# Exploring a minibinder interface on a Bacillota nucleotidyltransferase domain

A lone cysteine sits in a loop of our target, a polymerase beta nucleotidyltransferase domain-containing protein from Bacillota. The site around it includes a helix, strand residues and a loop bearing a phenylalanine, and our 71-residue minibinder meets it mainly through helices 1 and 3.

Target: MLSDKSLEKIKRVFSDFDDVKAVYLFGSYADNKENRFSDIDLGILLKDKYDKKIKLDILSEMAEIGFCKVDLVILNEAPILMKYEIVKHNKLIYKKDNFDSNSYFSSVIRRYLDFNPFLEVQNKYFKERLLNGK

Starting binder: QHFYIPPFKSERAFNDFLQYLIRTARKEAPSLSDDEAKRLAEEALQRHKNAPSGDASSVQRSFVEELYKYL

Here is the predicted structure of the unmutated complex.
Amino acid sequence: MLSDKSLEKIKRVFSDFDDVKAVYLFGSYADNKENRFSDIDLGILLKDKYDKKIKLDILSEMAEIGFCKVDLVILNEAPILMKYEIVKHNKLIYKKDNFDSNSYFSSVIRRYLDFNPFLEVQNKYFKERLLNGK
Amino acid sequence: QHFYIPPFKSERAFNDFLQYLIRTARKEAPSLSDDEAKRLAEEALQRHKNAPSGDASSVQRSFVEELYKYL
């Protein structure tokens, strides 16, 4: 589990990157299953046009504050299954003031359900049971 | 063959960080072959072996600087 002090350092790193709209924590640190060999897994949502070096720049700044094993995933281009895995626990650790995180979260969930026919069928049965009182 | 392995207290910790560097090179610079990614990671660690650095962050920063050449 990341300490409040560590989270503040991480937030300050990302506040210096204007192209970053939001950052989600996922993986073992989000699930409180990390060990001393675990990477810190971060999903980053960027502006539509961003510096191609941004991932390497972020890795360098994270190392400067003591986090030398970071795995970054750019949400913008990730497959929908990956987007879902990153955002499903809603561990949002940084966002710009004008970023609508509820809208983004909802859009990912909706697209995930639409994309995965097996889950759509199961969710249809679940919804029908709830609506009918069964 | 290893003169000094900063900032690692065990061979397991060193190998774990080496594997992290290899994975990162392949992910961030996909034009690299498997052998090239391994070589860059190993060279980053070797450059710091005889230095008084002892800091995994300095190894990681040096490695990132090398990866910029392949973007």
């Amino acid at each position: 589990m990341l300490s409040d002090k560590s989270l503040e350092k991480i937030k300050r790193v990302f506040s210096d990157f204007d192209d970053v709209k939001a950052v989600y924590l996922f993986g073992s640190y989000a699930d409180n299953k990390e060990n001393r060999f675990s990477d810190i897994d971060l999903g980053i949502l960027l502006k539509d046009k961003y510096d191609k070096k941004i991932k390497l720049d972020i890795l360098s700044e994270m190392a400067e504050i003591g986090f030398c094993k970071v795995d970054l995933v750019i949400l913008n281009e990730a497959p929908i299954l990956m987007k879902y895995e990153i955002v499903k626990h809603n561990k949002l650790i940084y966002k710009k003031d004008n970023f609508d995180s509820n809208s983004y979260f909802s859009s990912v969930i909706r697209r995930y359900l639409d994309f995965n026919p097996f889950l759509e069928v199961q969710n249809k049965y679940f919804k029908e049971r709830l609506l009918n009182g069964k | 063959q290893h003169f000094y392995i900063p900032p690692f207290k065990s061979e397991r910790a060193f190998n774990d960080f080496l594997q992290y560097l290899i994975r990162t090179a392949r992910k961030e610079a996909p034009s690299l072959s498997d052998d090239e990614a391994k070589r860059l990671a190993e060279e980053a660690l070797q450059r710091h072996k005889n230095a008084p650095s002892g800091d995994a962050s300095s190894v990681q920063r040096s490695f990132v600087e090398e990866l910029y050449k392949y973007l």

All structures and binding changes here are computed predictions, not laboratory observations. Every replacement is in the binder, and each mutant is compared with the parent sequence, meaning the best design so far.

## K27L and L67I

Q: In helix 1, K27 pairs with target D71 and hydrogen bonds to the target's L72 backbone, while L67 in helix 3 touches target L56. Would the K27L/L67I mutant outcompete the parent sequence?

A: No, it is predicted to lose, with no reliable placement on the target. Losing the salt bridge could be responsible, but so could the reshaped side chain at 67.

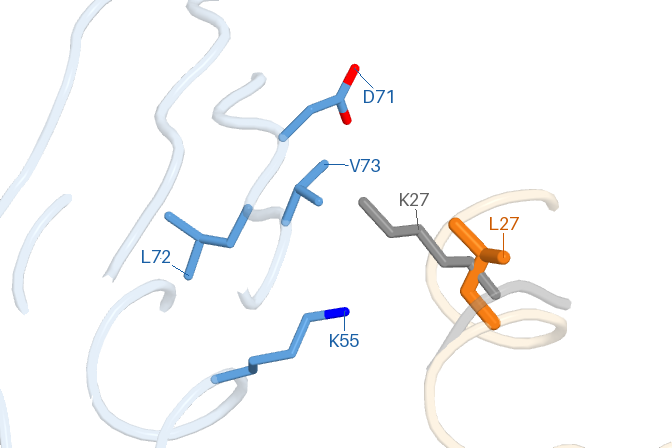
K27L near target K55, D71 and L72, with the old side chain gray, the new one orange and target residues blue. These views use one predicted model apiece and draw its polar contacts as dashes; the description keeps to bonds found in a majority of the models.

## F17E

Q: F17 in helix 1 rests against target C68 and K69. What does F17E do to affinity?

A: Predicted affinity falls sharply, and the binding mode becomes uncertain. Even with a lysine nearby, a carboxylate probably cannot substitute for the ring's nonpolar surface.

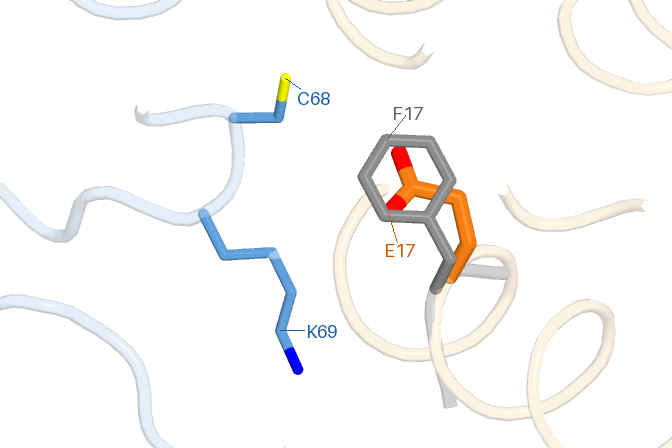
F17E overlaid on the parent's pose, beside target C68 and K69.

## L71W

Q: The binder's last residue, L71, leans on target K53 and L56. Is L71W an upgrade or a downgrade?

A: A predicted downgrade, without a dependable pose. Tryptophan is hydrophobic too, but may be too bulky here.

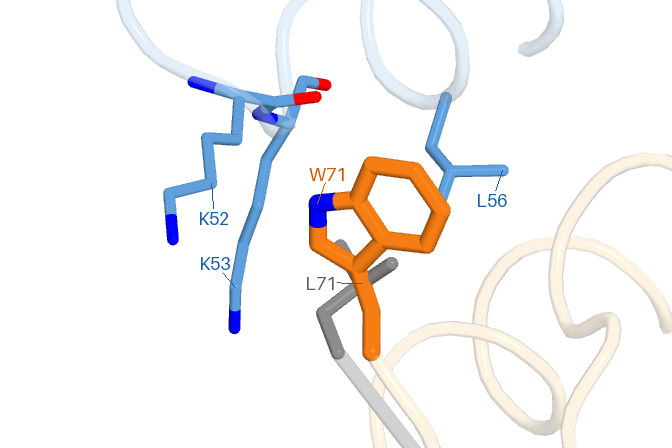
L71W with target K52, K53 and L56.

## Y20F

Q: Y20 in helix 1 touches target D39, C68, K69 and V70, hydrogen bonding to the V70 backbone. Would Y20F beat the parent sequence?

A: Plausibly not; the two are predicted to be evenly matched. The ring keeps its contacts except C68 and the hydrogen bond, while binder Q60 picks up target C68 and the K69 backbone. The hydroxyl seems dispensable, but the parent sequence stays.

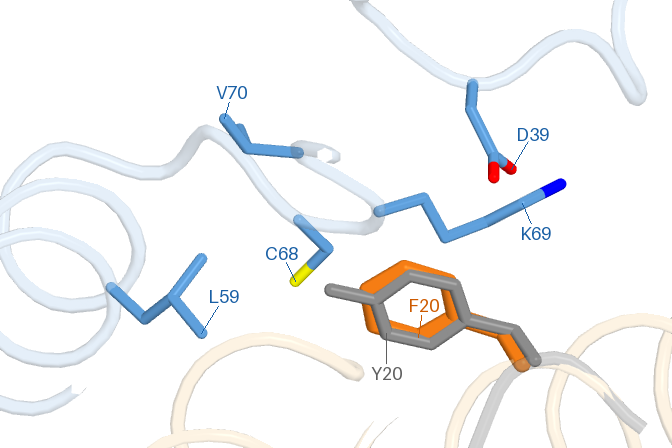
Y20F among target D39, C68, K69 and V70.

## V64W

Q: V64 in helix 3 contacts target L56. How does V64W affect affinity?

A: Computed affinity decreases. Tryptophan reaches target L59 as well, but binder E28 and L67 lose target L56, and binder K27 loses its backbone hydrogen bond. The large ring probably pushes its neighbors away.

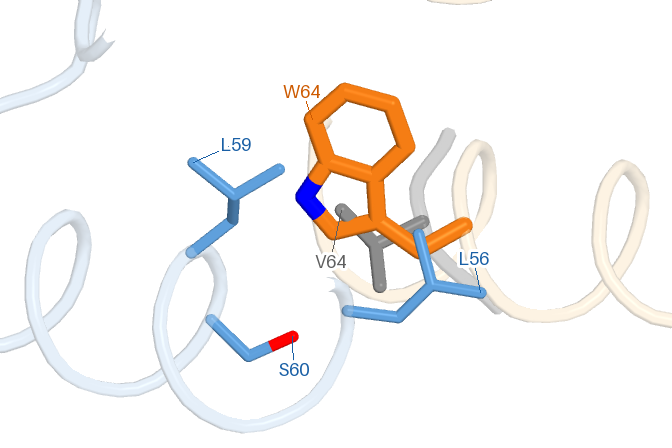
V64W beside target L56, L59 and S60.

## F17Y and Q60E

Q: F17 lies against target C68 and K69, and Q60 in helix 3 touches target A63. Is F17Y with Q60E a step up or down?

A: A large step down in the prediction, with no trustworthy pose. Both add polarity near the cysteine loop, and either could be the cause.

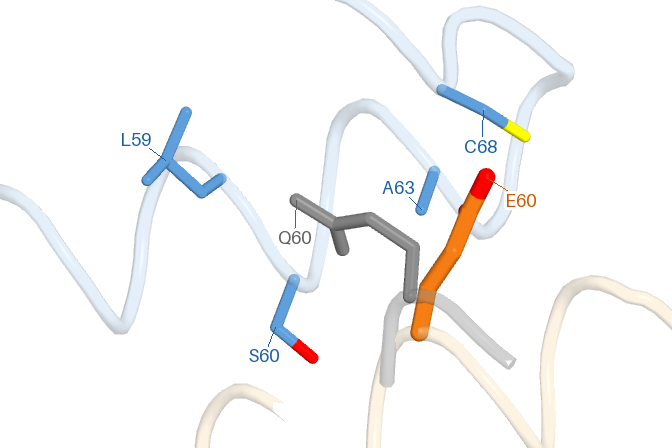
Q60E overlaid on the parent's pose, near target L59, A63 and C68.

## Y68F

Q: Y68 in helix 3 touches target L56 and hydrogen bonds to both side chain and backbone of target D57. Would Y68F outcompete the parent sequence?

A: No, it is expected to lose, and it cannot be placed with confidence. Phenylalanine offers the aspartate no polar partner, which likely matters.

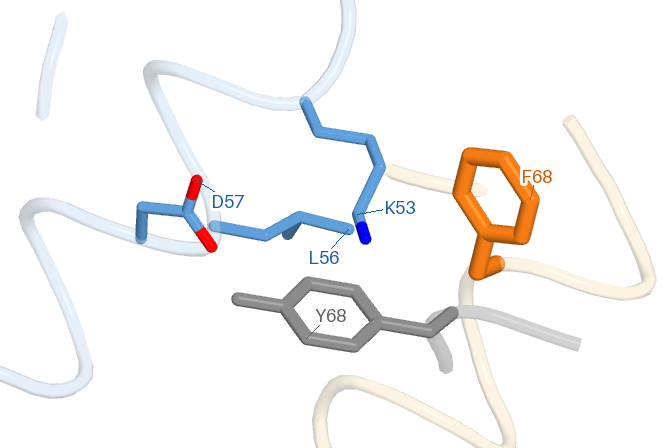
Y68F with target K53, L56 and D57.

## E28K

Q: E28 in helix 1 contacts target K55 and L56, forming a salt bridge with the lysine. What is the effect of E28K on affinity?

A: Modelled affinity drops steeply, and no convincing complex emerges. Reversing the charge presumably turns attraction to target K55 into repulsion.

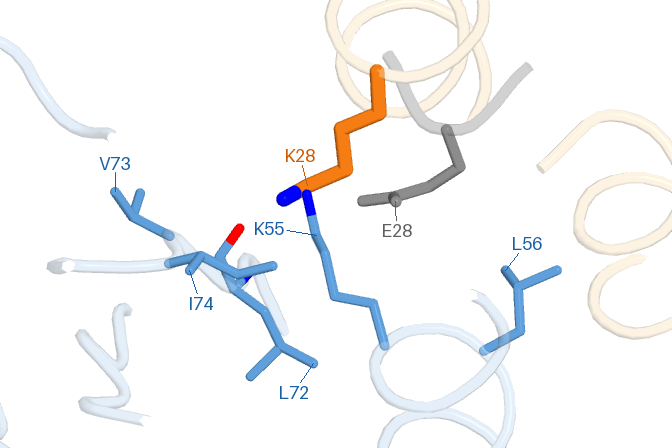
E28K overlaid on the parent's pose, near target K55, L56 and L72.

## R61L

Q: R61 in helix 3 makes a salt bridge with target E64. Is R61L an upgrade or a downgrade?

A: A predicted upgrade, and it becomes the parent sequence. Leucine nestles against target S60, A63 and E64. Binder Q60 gains target C68 and the K69 backbone, binder Y68 bonds to the target's L56 backbone, and binder F17 loses C68. Snug packing along this helix may be worth more than an ion pair competing with water.

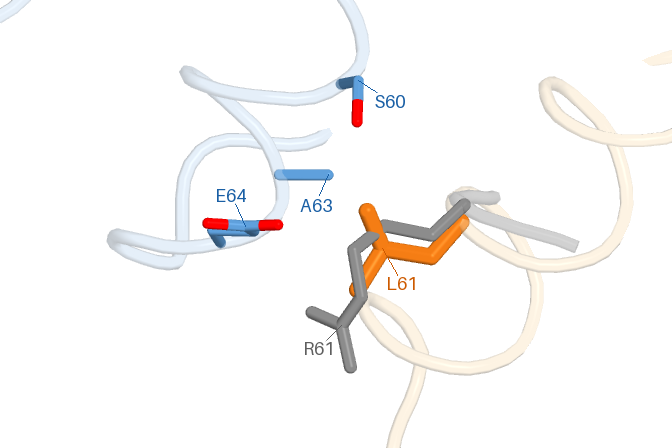
R61L beside target S60, A63 and E64.

## L71R

Q: L71 still sits against target K53 and L56. Would L71R beat the parent sequence?

A: No, it is predicted to lose badly, leaving the pose in doubt. Arginine brings positive charge near a target lysine and, like tryptophan, is larger than leucine, so both charge and fit may suffer.

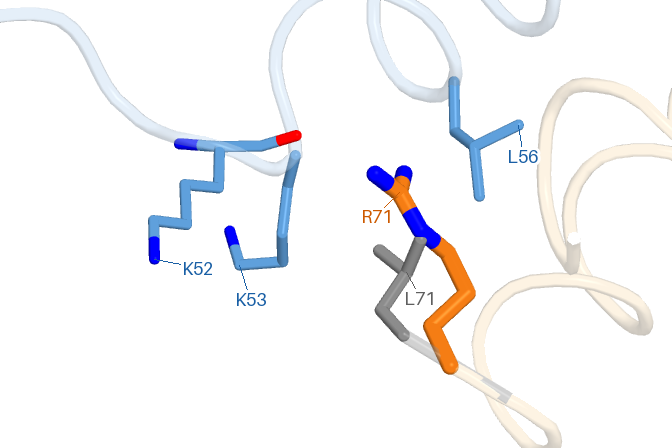
L71R overlaid on the parent's pose, with target K52, K53 and L56.

## Q60A

Q: Q60 now touches target A63 and C68 and hydrogen bonds to the target's K69 backbone. How does Q60A affect affinity?

A: There is no discernible predicted effect, so it is not kept. Alanine retains only C68, which binder F17, Y20 and A56 also come to touch. The glutamine's hydrogen bond apparently adds little.

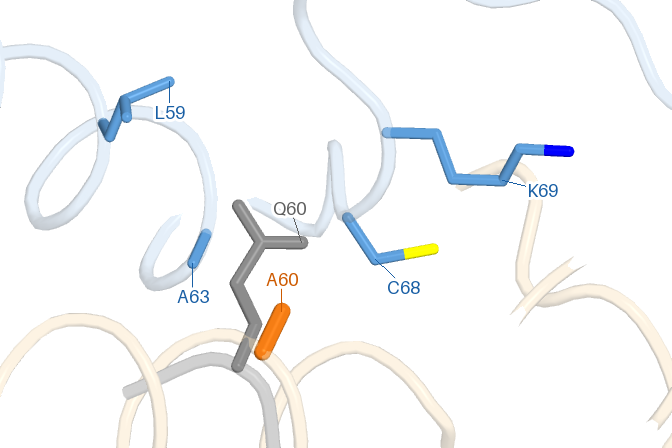
Q60A near target L59, A63, C68 and K69.

## A13E and D16N

Q: In helix 1, A13 just grazes target F37, while D16 touches it and pairs with target K69. Is A13E with D16N a step up or down?

A: A predicted step up, and both join R61L in the parent sequence. E13 contacts target F37 and forms a salt bridge with target R36. N16 keeps F37 and hydrogen bonds to its backbone and to target K69. The pair seems to grip this loop better, though their contributions cannot be separated.

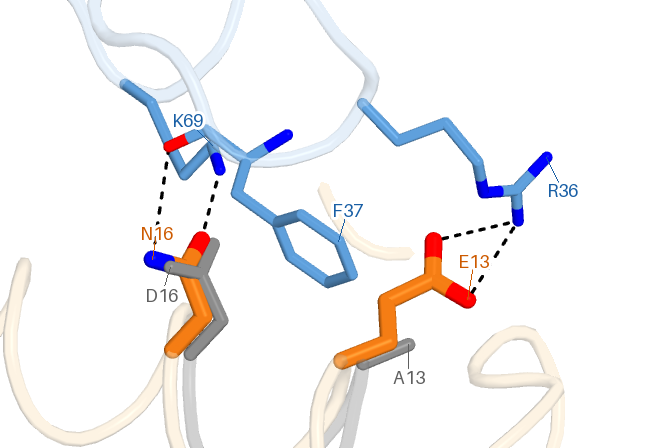
A13E and D16N with target R36, F37 and K69.

## Y68R

Q: Y68 touches target K53 and L56, with hydrogen bonds to target D57 and the backbone of L56 and D57. Would Y68R outcompete the parent sequence?

A: Plausibly not; the prediction is a tie, and tyrosine stays. Arginine keeps target L56, pairs with D57 and hydrogen bonds to S60, while binder Q60 loses its backbone bond. Together with Y68F, this suggests the position needs a polar partner for D57 more than a ring.

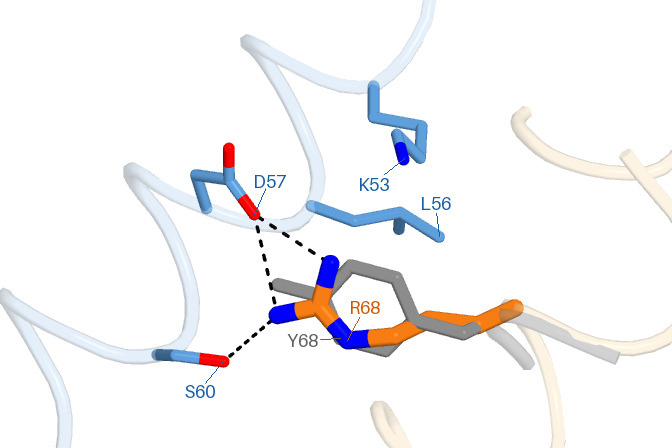
Y68R beside target K53, L56, D57 and S60.

## Y20I and L71W

Q: Y20 touches target K69 and V70 and bonds to the V70 backbone, while L71 contacts target K53 and L56. What does Y20I with L71W do to affinity?

A: Predicted affinity plunges, and no pose is reliable. L71W already hurt an earlier parent, and losing the ring at 20 may compound that.

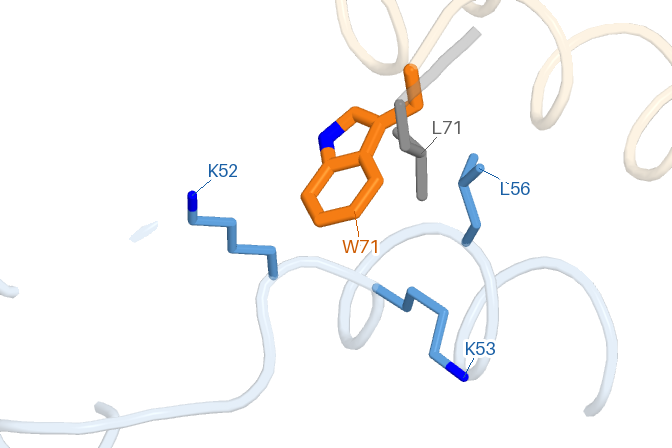
L71W overlaid on the parent's pose, near target K52, K53 and L56.

## Y20M

Q: Y20 holds the same contacts with target K69 and V70. Is Y20M an upgrade or a downgrade?

A: A major predicted downgrade, with the docking uncertain. Since phenylalanine was tolerated, a flat, rigid ring seems to matter more than hydrophobicity alone.

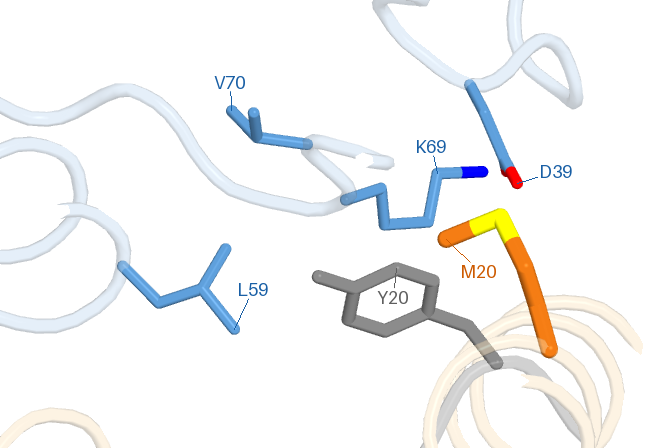
Y20M overlaid on the parent's pose, among target D39, K69 and V70.

## F17Y and L67G

Q: F17 now touches target K69, and L67 touches target L56. Would F17Y with L67G beat the parent sequence?

A: No, it is expected to lose heavily, without a credible pose. Glycine removes a hydrophobic side chain and tends to destabilize helices. F17Y appears in another poor double mutant, but is never tested alone.

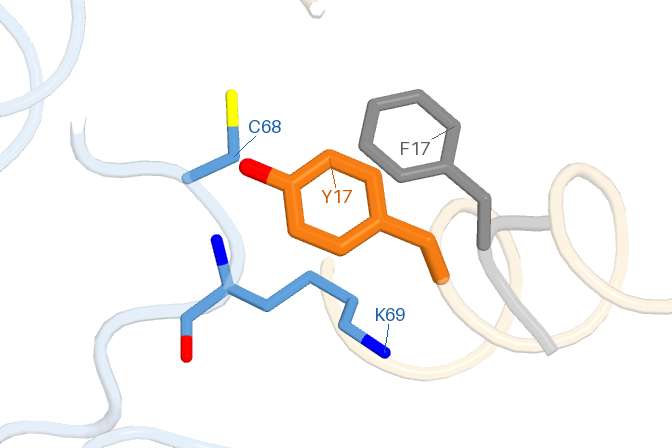
F17Y overlaid on the parent's pose, beside target C68 and K69.

## K27R

Q: K27 pairs with target D71 and bonds to the target's L72 backbone, close to the similarly charged target K55. How does K27R affect affinity?

A: Computed affinity is about unchanged, and lysine stays. Arginine keeps the salt bridge but loses the backbone bond and the closeness to K55, while binder S57 bonds to the target's A63 backbone. Either positive residue seems to serve.

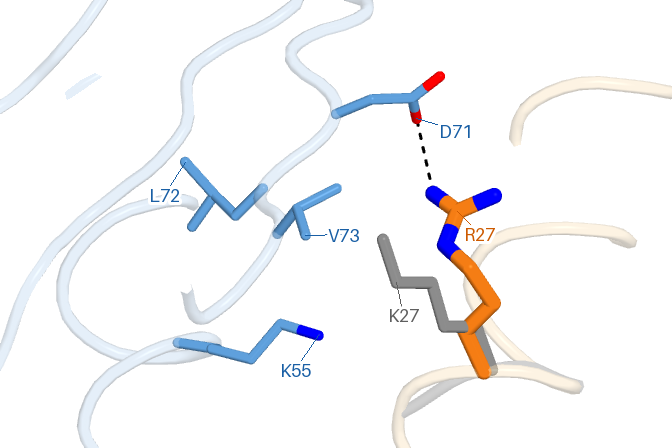
K27R with target K55, D71 and L72.

## Q60M

Q: Q60 contacts target C68 and hydrogen bonds to the target's K69 backbone. Is Q60M a step up or down?

A: A predicted step up, and the parent sequence adopts it. Methionine trades the hydrogen bond for contact with target L59 and A63, keeping C68. Binder F17, Y20 and A56 also gain C68, but they did so with Q60A too. The likelier benefit is filling a nonpolar patch that alanine cannot span.

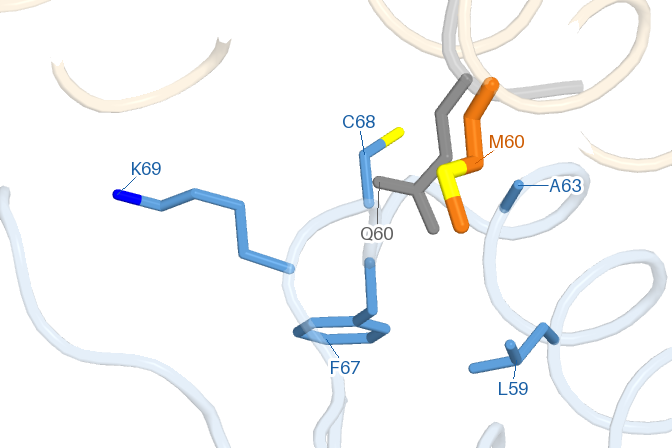
Q60M among target L59, A63 and C68.

## R12V and Y20D

Q: R12 in helix 1 rests on target F37, near the positive target R36. Y20 touches target D39, C68, K69 and V70. Would R12V with Y20D outcompete the parent sequence?

A: No, it is predicted to lose by a wide margin. The binder adopts a different pose, with D20 meeting target K124 and Y125 and V12 making no consistent contact. Losing the ring may dislodge it, though R12V could contribute.

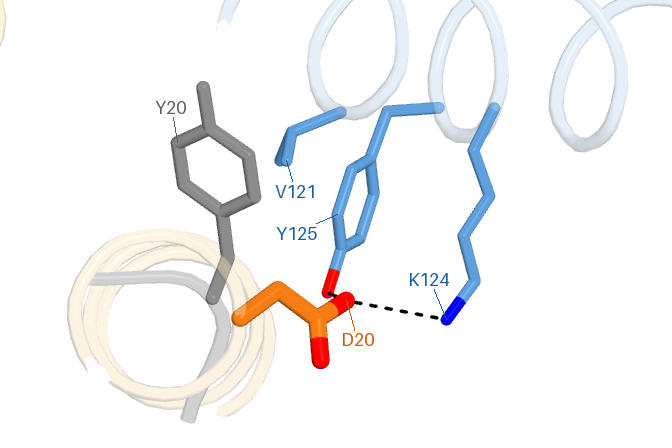
Y20D in the mutant's pose with the old binder overlaid, near target V121, K124 and Y125.

## What this target wants

The best design carries A13E, D16N, Q60M and R61L. It is predicted to bind far better than the start, with a confidently modelled interface.

Final binder: QHFYIPPFKSEREFNNFLQYLIRTARKEAPSLSDDEAKRLAEEALQRHKNAPSGDASSVMLSFVEELYKYL

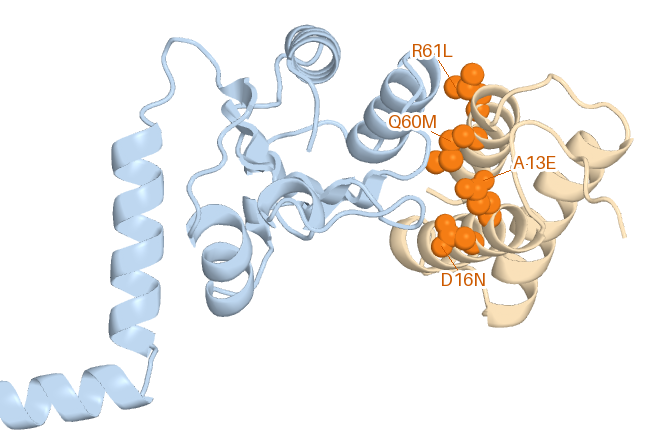
The final complex, with the target pale blue, the binder pale orange and the changed side chains as orange spheres.

Around target C68 and K69, the predictions favor phenylalanine at binder position 17 and an aromatic ring at 20. Along the target's helix, they favor methionine at 60 and leucine at 61. Target L56 appears best served by modest hydrophobic side chains such as binder V64, L67 and L71.

The favored polar partners are a positive residue at binder position 27 for target D71, glutamate at 28 for target K55, and tyrosine or arginine at 68 for target D57. Binder E13 and N16 are favored as a pair for target R36, F37 and K69.

The predictions argue against tryptophan at binder positions 64 and 71, positive charge at 28 or 71, glutamate at 17, losing the ring at 20, and leaving target D57 without a polar partner.